Designing a minibinder for a Streptomyces XRE family regulator

How does a small protein grip a surface where charged arginines lie among aromatic rings and leucines? Nonpolar groups gain from being covered, while charged and polar groups give up water reluctantly unless they are offered a partner. This is the problem posed by our target, an XRE family transcriptional regulator from Streptomyces, or possibly one domain of it.

Target sequence: MTNHTEFAAWVEKTAVKAGFDVDIPRSGAIGVLGAEIGTTYSTVVRVLAGERVPAYRFWPAWSEALKVPMESFRLEARKALLGEGRS

Starting binder: MSRKEMMEKAMDAMEKEHERRLEEAKNSPNPRKEMKKLAKMYTKIHKAIAKKYGGGPVAGDDGDDFDDYYRRYQ

Predicted structure:
């Protein structure tokens, strides 16, 4: 079961705002975002699907790619880990 | 203590200790080896915290992303 629908929605919206059109099929943006972060296409797909929260060591790279402060990314990621977007 | 408070305490402890050990690894004689060891260890700890408090799976156990991570942060 996907557990992180609010986190995934936030990541998608934030990525689009940062210039990664991950909501456009076949745009290639998921792969580009993955390369920017230093993670795999599969990992980005799973995060956007709400199946995963990124490993902590990648949080700075995610925040840089998404152009948000690390504190903002940490807050959203921790909320997802607590299950606060699943009720 | 609530489940949220226990999880936040566990995350705070993990993040603090991880950052401390990461700084030591970066300044070690073999930073790549030490950082890889920390990446494996703290991915397991993060997954355990997520499992215990119901957060679900944590990404970052993909086998080849460490080399890209290391190149970024040398």
């Amino acid at each position: 079961m996907t557990n992180h629908t609010e986190f995934a929605a936030w990541v998608e919206k934030t990525a689009v705002k940062a210039g990664f059109d991950v909501d456009i099929p076949r745009s290639g943006a998921i792969g580009v975002l993955g390369a920017e972060i230093g993670t795999t296409y599969s990992t980005v797909v799973r995060v956007l699907a709400g199946e995963r929260v990124p490993a902590y060591r990648f949080w700075p790279a995610w925040s840089e790619a998404l152009k948000v402060p690390m504190e903002s990314f940490r807050l959203e990621a921790r909320k997802a880990l607590l299950g606060e977007g699943r009720s | 203590m609530s489940r949220k408070e226990m999880m936040e305490k566990a995350m705070d402890a993990m993040e603090k200790e991880h950052e401390r050990r990461l700084e030591e690894a970066k300044n070690s004689p073999n930073p790549r080896k030490e950082m890889k060891k920390l990446a494996k260890m703290y991915t397991k700890i993060h997954k355990a915290i997520a499992k215990k408090y119901g957060g679900g799976p944590v990404a970052g156990d993909d086998g080849d992303d460490f080399d890209d991570y290391y190149r970024r942060y040398q």

Every structure and outcome here is a computational prediction, and none comes from an assay. The starting binder has 74 residues and cannot be placed on the target with confidence. Mutations always refer to the binder, and each variant is compared with the parent, the best design up to that point.

1. What does R72L do in the binder's third helix? The calculation disfavors it. A positive side chain becomes a nonpolar one, but neither version has a reliable pose, so no contact can explain the loss.

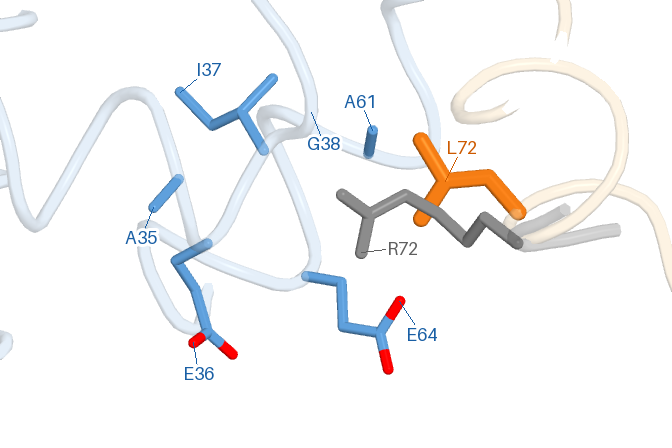
R72L near target I37, G38 and E64, with the old side chain gray, the new one orange and target residues blue. Here and below, any dashes link polar atoms that lie close in one sampled model; the discussion ignores those that don't recur across predictions.

2. How does E15R+A59V+R72K fare? It is a poorer predicted binder. It reverses a charge in the first helix, enlarges a loop alanine and keeps position 72 positive. The placement is still uncertain, and the cause is unknown.

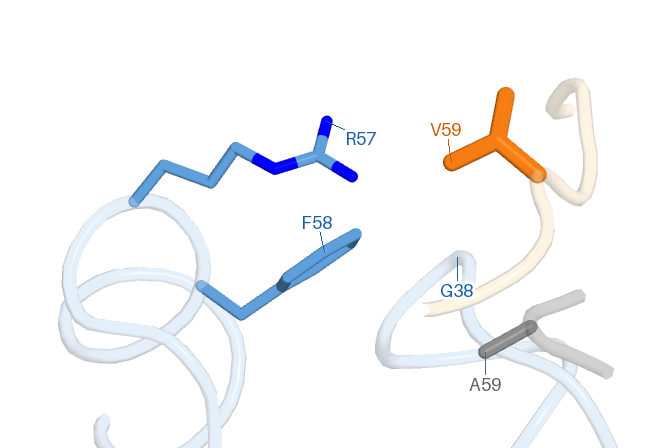
A59V near target G38, R57 and F58, with the old binder laid onto the new pose.

3. What about reversing the charge with R72E? This variant is inferior by the score. An acid might seem suited to an arginine-rich surface, but no dependable pose emerges to show a pairing. The starting design remains the parent.

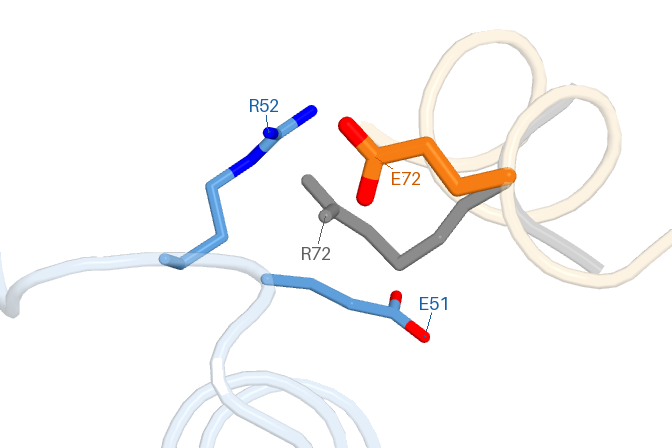
R72E near target E51 and R52, with the old binder laid onto the new pose.

4. What follows from G56F+A59D+D68W? Predicted binding is far stronger, and this becomes the parent. A defined interface appears. In the binder's loop, F56 packs against target T5, E51, R52, V53 and L81. Binder D59 forms a salt bridge with target R46, hydrogen-bonds to target T43 and pairs its backbone with target V53. In the third helix, binder W68 covers target I37 and G38. Rings that bury surface and an acid that meets a base plausibly all help, though their shares cannot be separated here.

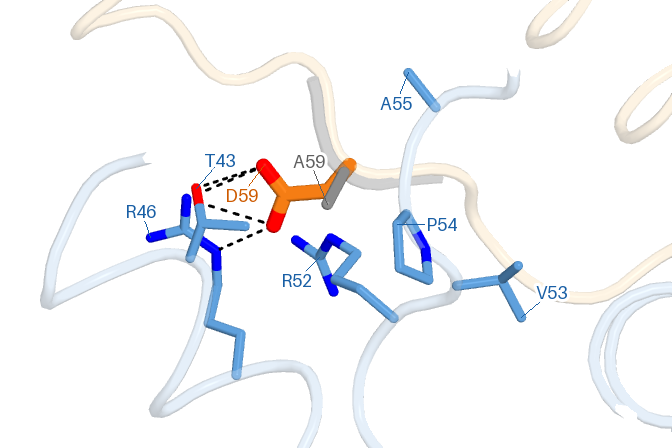
A59D with target T43, R46, R52 and V53.

5. Where does E8S+F66D+Y69E lead? To a large predicted loss, and the pose becomes unreliable. In the parent, binder E8 only grazes target R78 and L82, F66 has no lasting target contact, and Y69 rests on target R57. Replacing two aromatics with acids may disturb the binder's own packing, but no single mutation can be blamed.

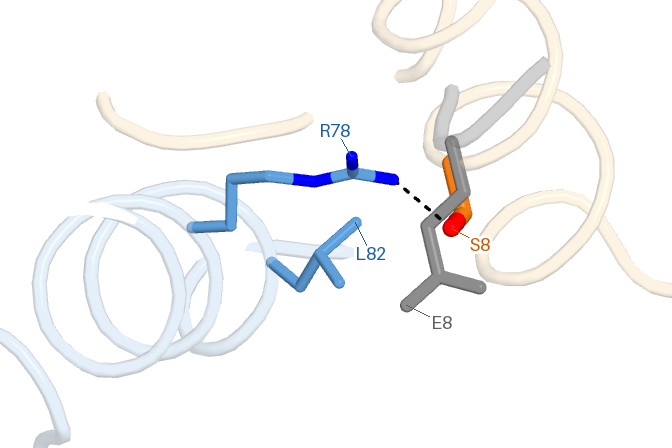
E8S with target R78 and L82.

6. How is E8Q+F56Y+P57D received? The calculation strongly disfavors it, and again no clear pose survives. Besides neutralizing position 8, it adds a hydroxyl to the well-packed binder F56 ring and removes binder P57, which lay against target R52 and made a backbone hydrogen bond with target V53. Proline restricts a backbone, so a loosened loop is one possible cause.

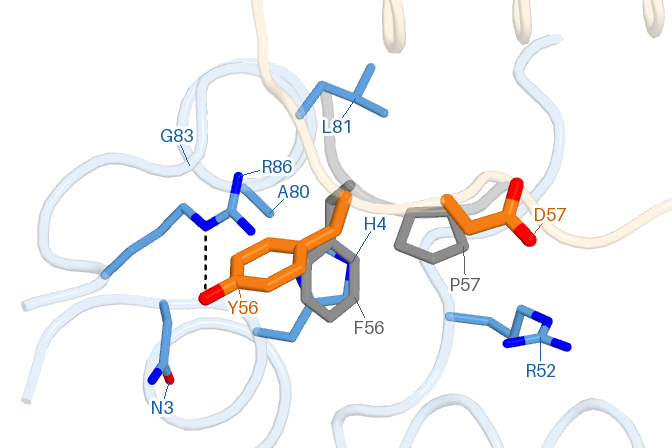
F56Y+P57D with target H4, R52, A80 and L81.

7. What happens with H46Q in the second helix? The result is a much poorer predicted binder. Binder H46 packs against target A55, Y56 and W59 and hydrogen-bonds to the Y56 backbone. Glutamine keeps all of this except the contact with W59. In this parent, the flat ring may provide cover that a flexible amide cannot.

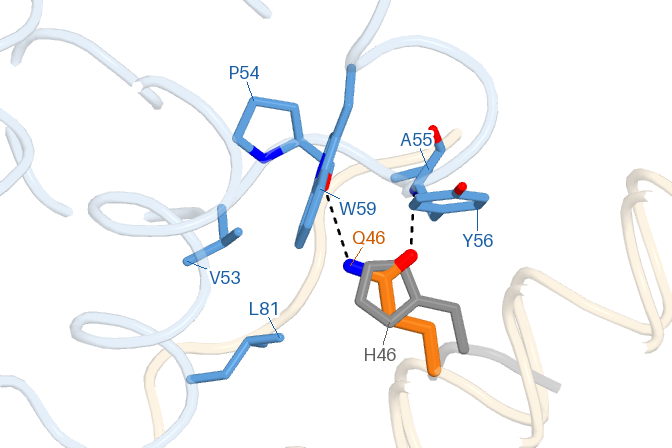
H46Q with target A55, Y56 and W59.

8. And E8N+M14F+F56G? Predicted binding is weaker. Binder N8 is peripheral, and F14 lies on target Y56 as the methionine did. Glycine 56 gives up the phenylalanine's broad packing and merely brushes target H4, while binder D59 loses its salt bridge to target R46. New contacts with target R78 and L81 apparently fail to compensate. The missing ring is a likely culprit, though it is not tested alone.

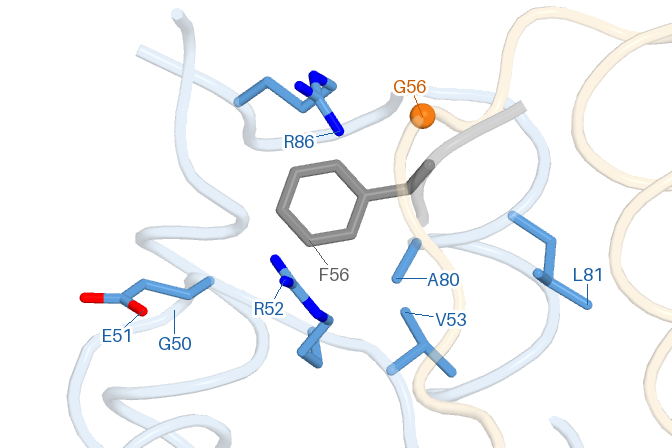
F56G with target E51, R52, V53 and L81.

9. Does it matter if one nonpolar residue replaces another, as in M11L? It does, and the variant is inferior by the score. In the first helix, binder M11 reaches target W59 and L81, whereas the shorter, branched leucine settles on target R78. Binder contacts gained with target L82 and G38 seem not to repay the lost hydrophobic packing.

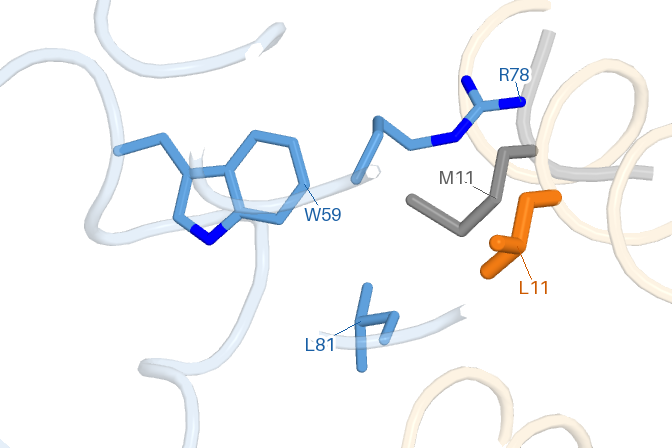
M11L with target W59, R78 and L81.

10. What does M11L+A50V+Y69E give? A predicted gain, and a new parent. Binder L11 again sits on target R78, but V50, in the second helix, now packs against target L81, which alanine hardly reached. Binder E69 gives up the tyrosine's contact with target R57 and just skims P60. Binder H18 gains a hydrogen bond to target Y56, and Y42 packs on that ring. Valine may supply the cover that leucine withdraws, although Y69E could also contribute.

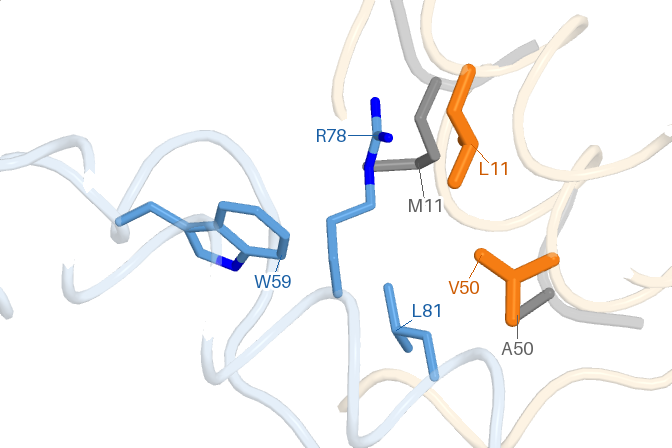
M11L+A50V with target W59, R78 and L81.

11. How does the calculation treat A39Y+G55N+D62I? It disfavors the variant heavily and finds no trustworthy pose. In the parent, binder A39 lies against target R57, G55 is at the fringe of target L81, and the D62 backbone hydrogen-bonds to target T39. Crowding by tyrosine, reduced loop freedom and an exposed isoleucine are all possible causes.

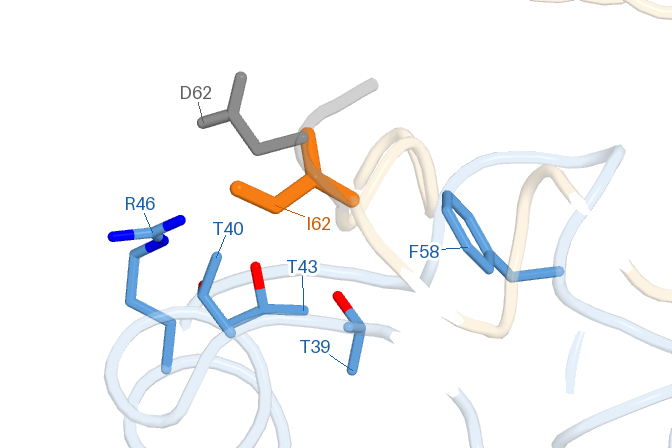
D62I near target T39, T40 and R46, with the variant laid onto the earlier design's pose.

12. What does an extra methylene do in D64E? Predicted binding is essentially unchanged, and the parent stays. Either acid at this binder loop position packs against target G38 and hydrogen-bonds through its backbone to G38 and R57. Bonds made by the main chain need not depend much on side-chain length.

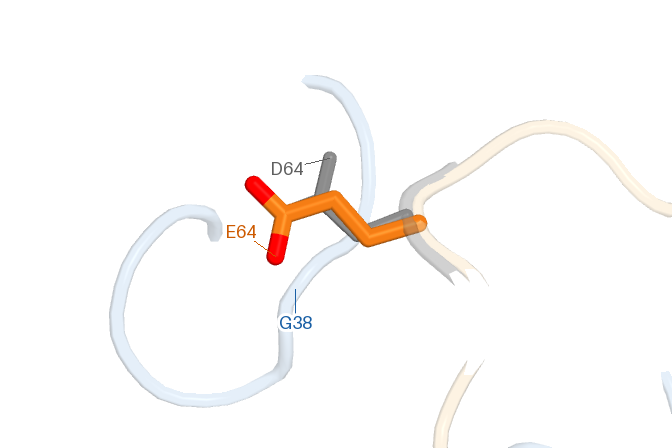
D64E with target G38.

13. What comes of M7R+G54T+D64H? It is far inferior by the score, and the binder shifts on the target. Binder R7 keeps methionine's contact with target L82 but not L81, and T54 now meets L82. Binder H64 lies on target F58, without the earlier backbone bonds to G38 and R57. A charge beside leucines may be costly, but with the whole pose moving, the cause stays open.

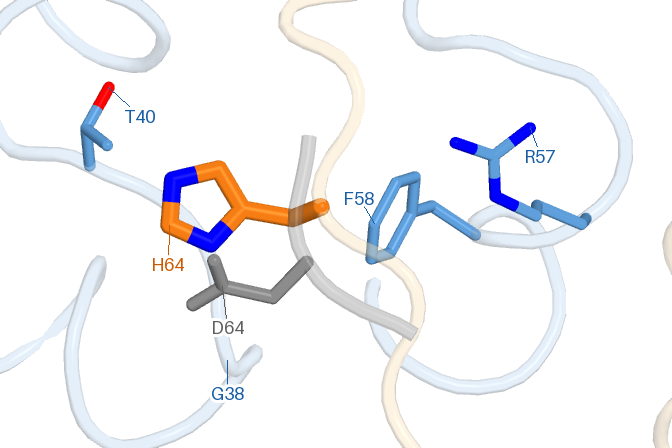
D64H with target G38, R57 and F58, with the old binder laid onto the new pose.

14. What does H46Q do in the present parent? It is favored by the calculation and is carried forward. As before, glutamine leaves target W59, packs on target Y56 and hydrogen-bonds to its backbone. This time, however, the histidine it replaces lacks that bond. Binder E15 also gains packing against target Y56 and R74, although a few other contacts fade. The contrast with variant 7 suggests that a mutation's worth depends on what the old residue is doing among its current neighbors.

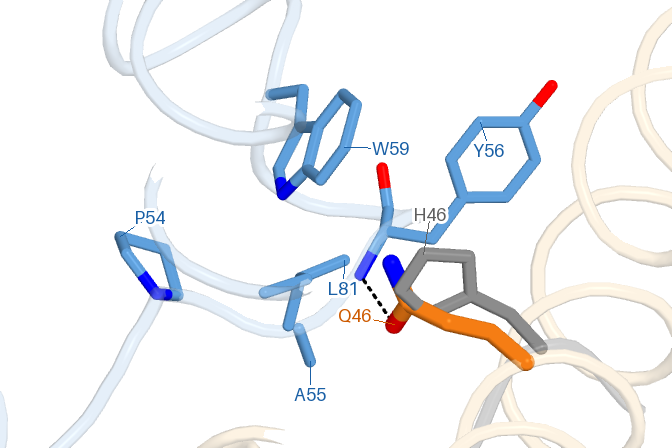
H46Q with target A55, Y56 and W59.

15. How does H18F+A39G+D64P compare? The score is about level, so the parent is kept. Binder F18 packs against target Y56 and R57 but cannot make histidine's hydrogen bond, and binder E19 now bonds to Y56 instead. Binder position 39 remains marginal. Proline 64 loses the backbone bonds to target G38 and R57, so these appear dispensable here, or are offset by the gains.

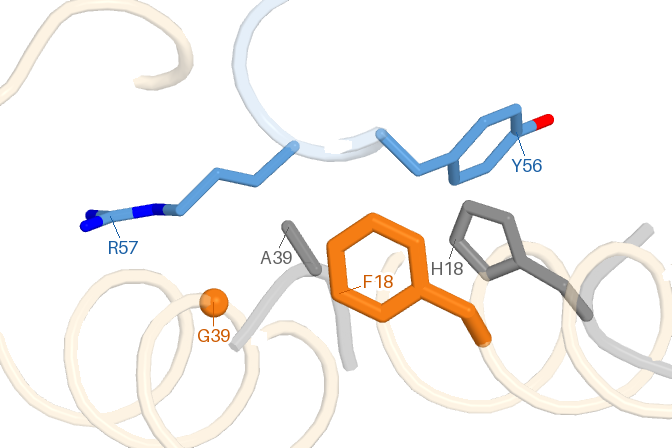
H18F+A39G with target Y56 and R57.

16. What is the effect of K4G, near the start of the first helix? The variant is a poorer predicted binder. Binder K4 packs against target L82 and E84 and forms a salt bridge with E84, while glycine only grazes L82. Lysine probably suits this spot because it offers both a nonpolar stem and a charged tip. Glycine may also weaken the helix.

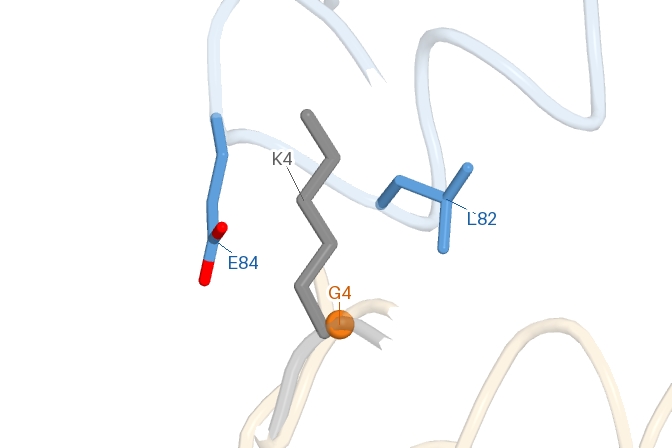
K4G with target L82 and E84.

17. What if the loop carries D59L? Predicted binding is much weaker. Leucine keeps the packing on target T43 and R52 and the backbone bond to V53, and it lies against target R46. What it cannot make is the salt bridge to R46 or the hydrogen bond to T43. Since the two side chains are similar in size, this single mutation argues that the carboxylate's chemistry matters more than filling the space.

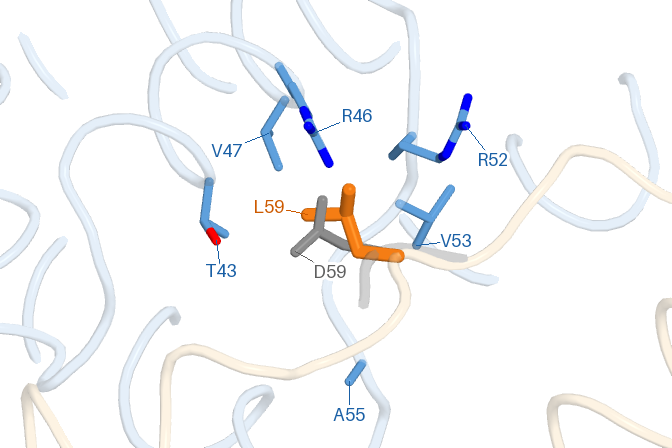
D59L with target T43, R46, R52 and V53.

The best design is variant 14, which carries M11L+H46Q+A50V+G56F+A59D+D68W+Y69E. It is a far better predicted binder than the start, with a confidently modelled interface.

Final binder: MSRKEMMEKALDAMEKEHERRLEEAKNSPNPRKEMKKLAKMYTKIQKAIVKKYGGFPVDGDDGDDFDWEYRRYQ

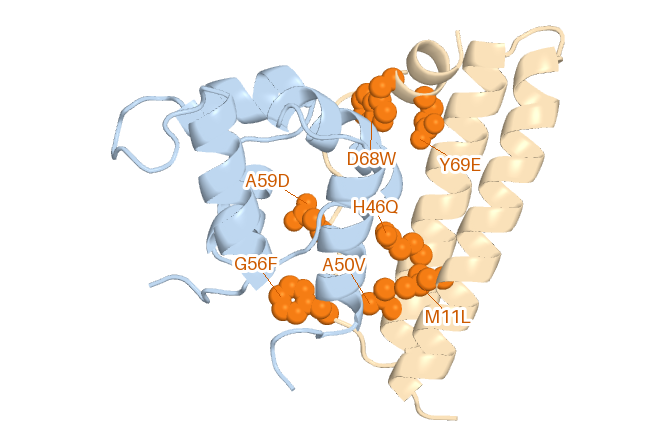
The final complex, with the target pale blue, the binder pale orange and side chains that differ from the start as orange spheres.

So what does this target want? Most clearly, the predictions favor aspartate at binder position 59, facing target R46 and T43. They also favor a loop with phenylalanine at 56 against target V53 and L81, followed by proline at 57, though both were changed only alongside other mutations. On the binder's helices, they favor lysine at 4 for target L82 and E84, and nonpolar cover for target L81, here from valine at 50. Binder position 46 seems to need a hydrogen bond to the target Y56 backbone, with the preferred side chain depending on context.

In the final model, binder M14, H18 and Y42 also surround target Y56, D12 and E15 pair with target R74 and R78, D61 pairs with target R57, and W68 rests on target A61. None of these contacts is tested alone, and binder position 64 tolerates either acid. The predictions argue against making position 59 nonpolar, stripping the side chain from 4 or 56, and pulling packing away from target W59 and L81 without putting something in its place.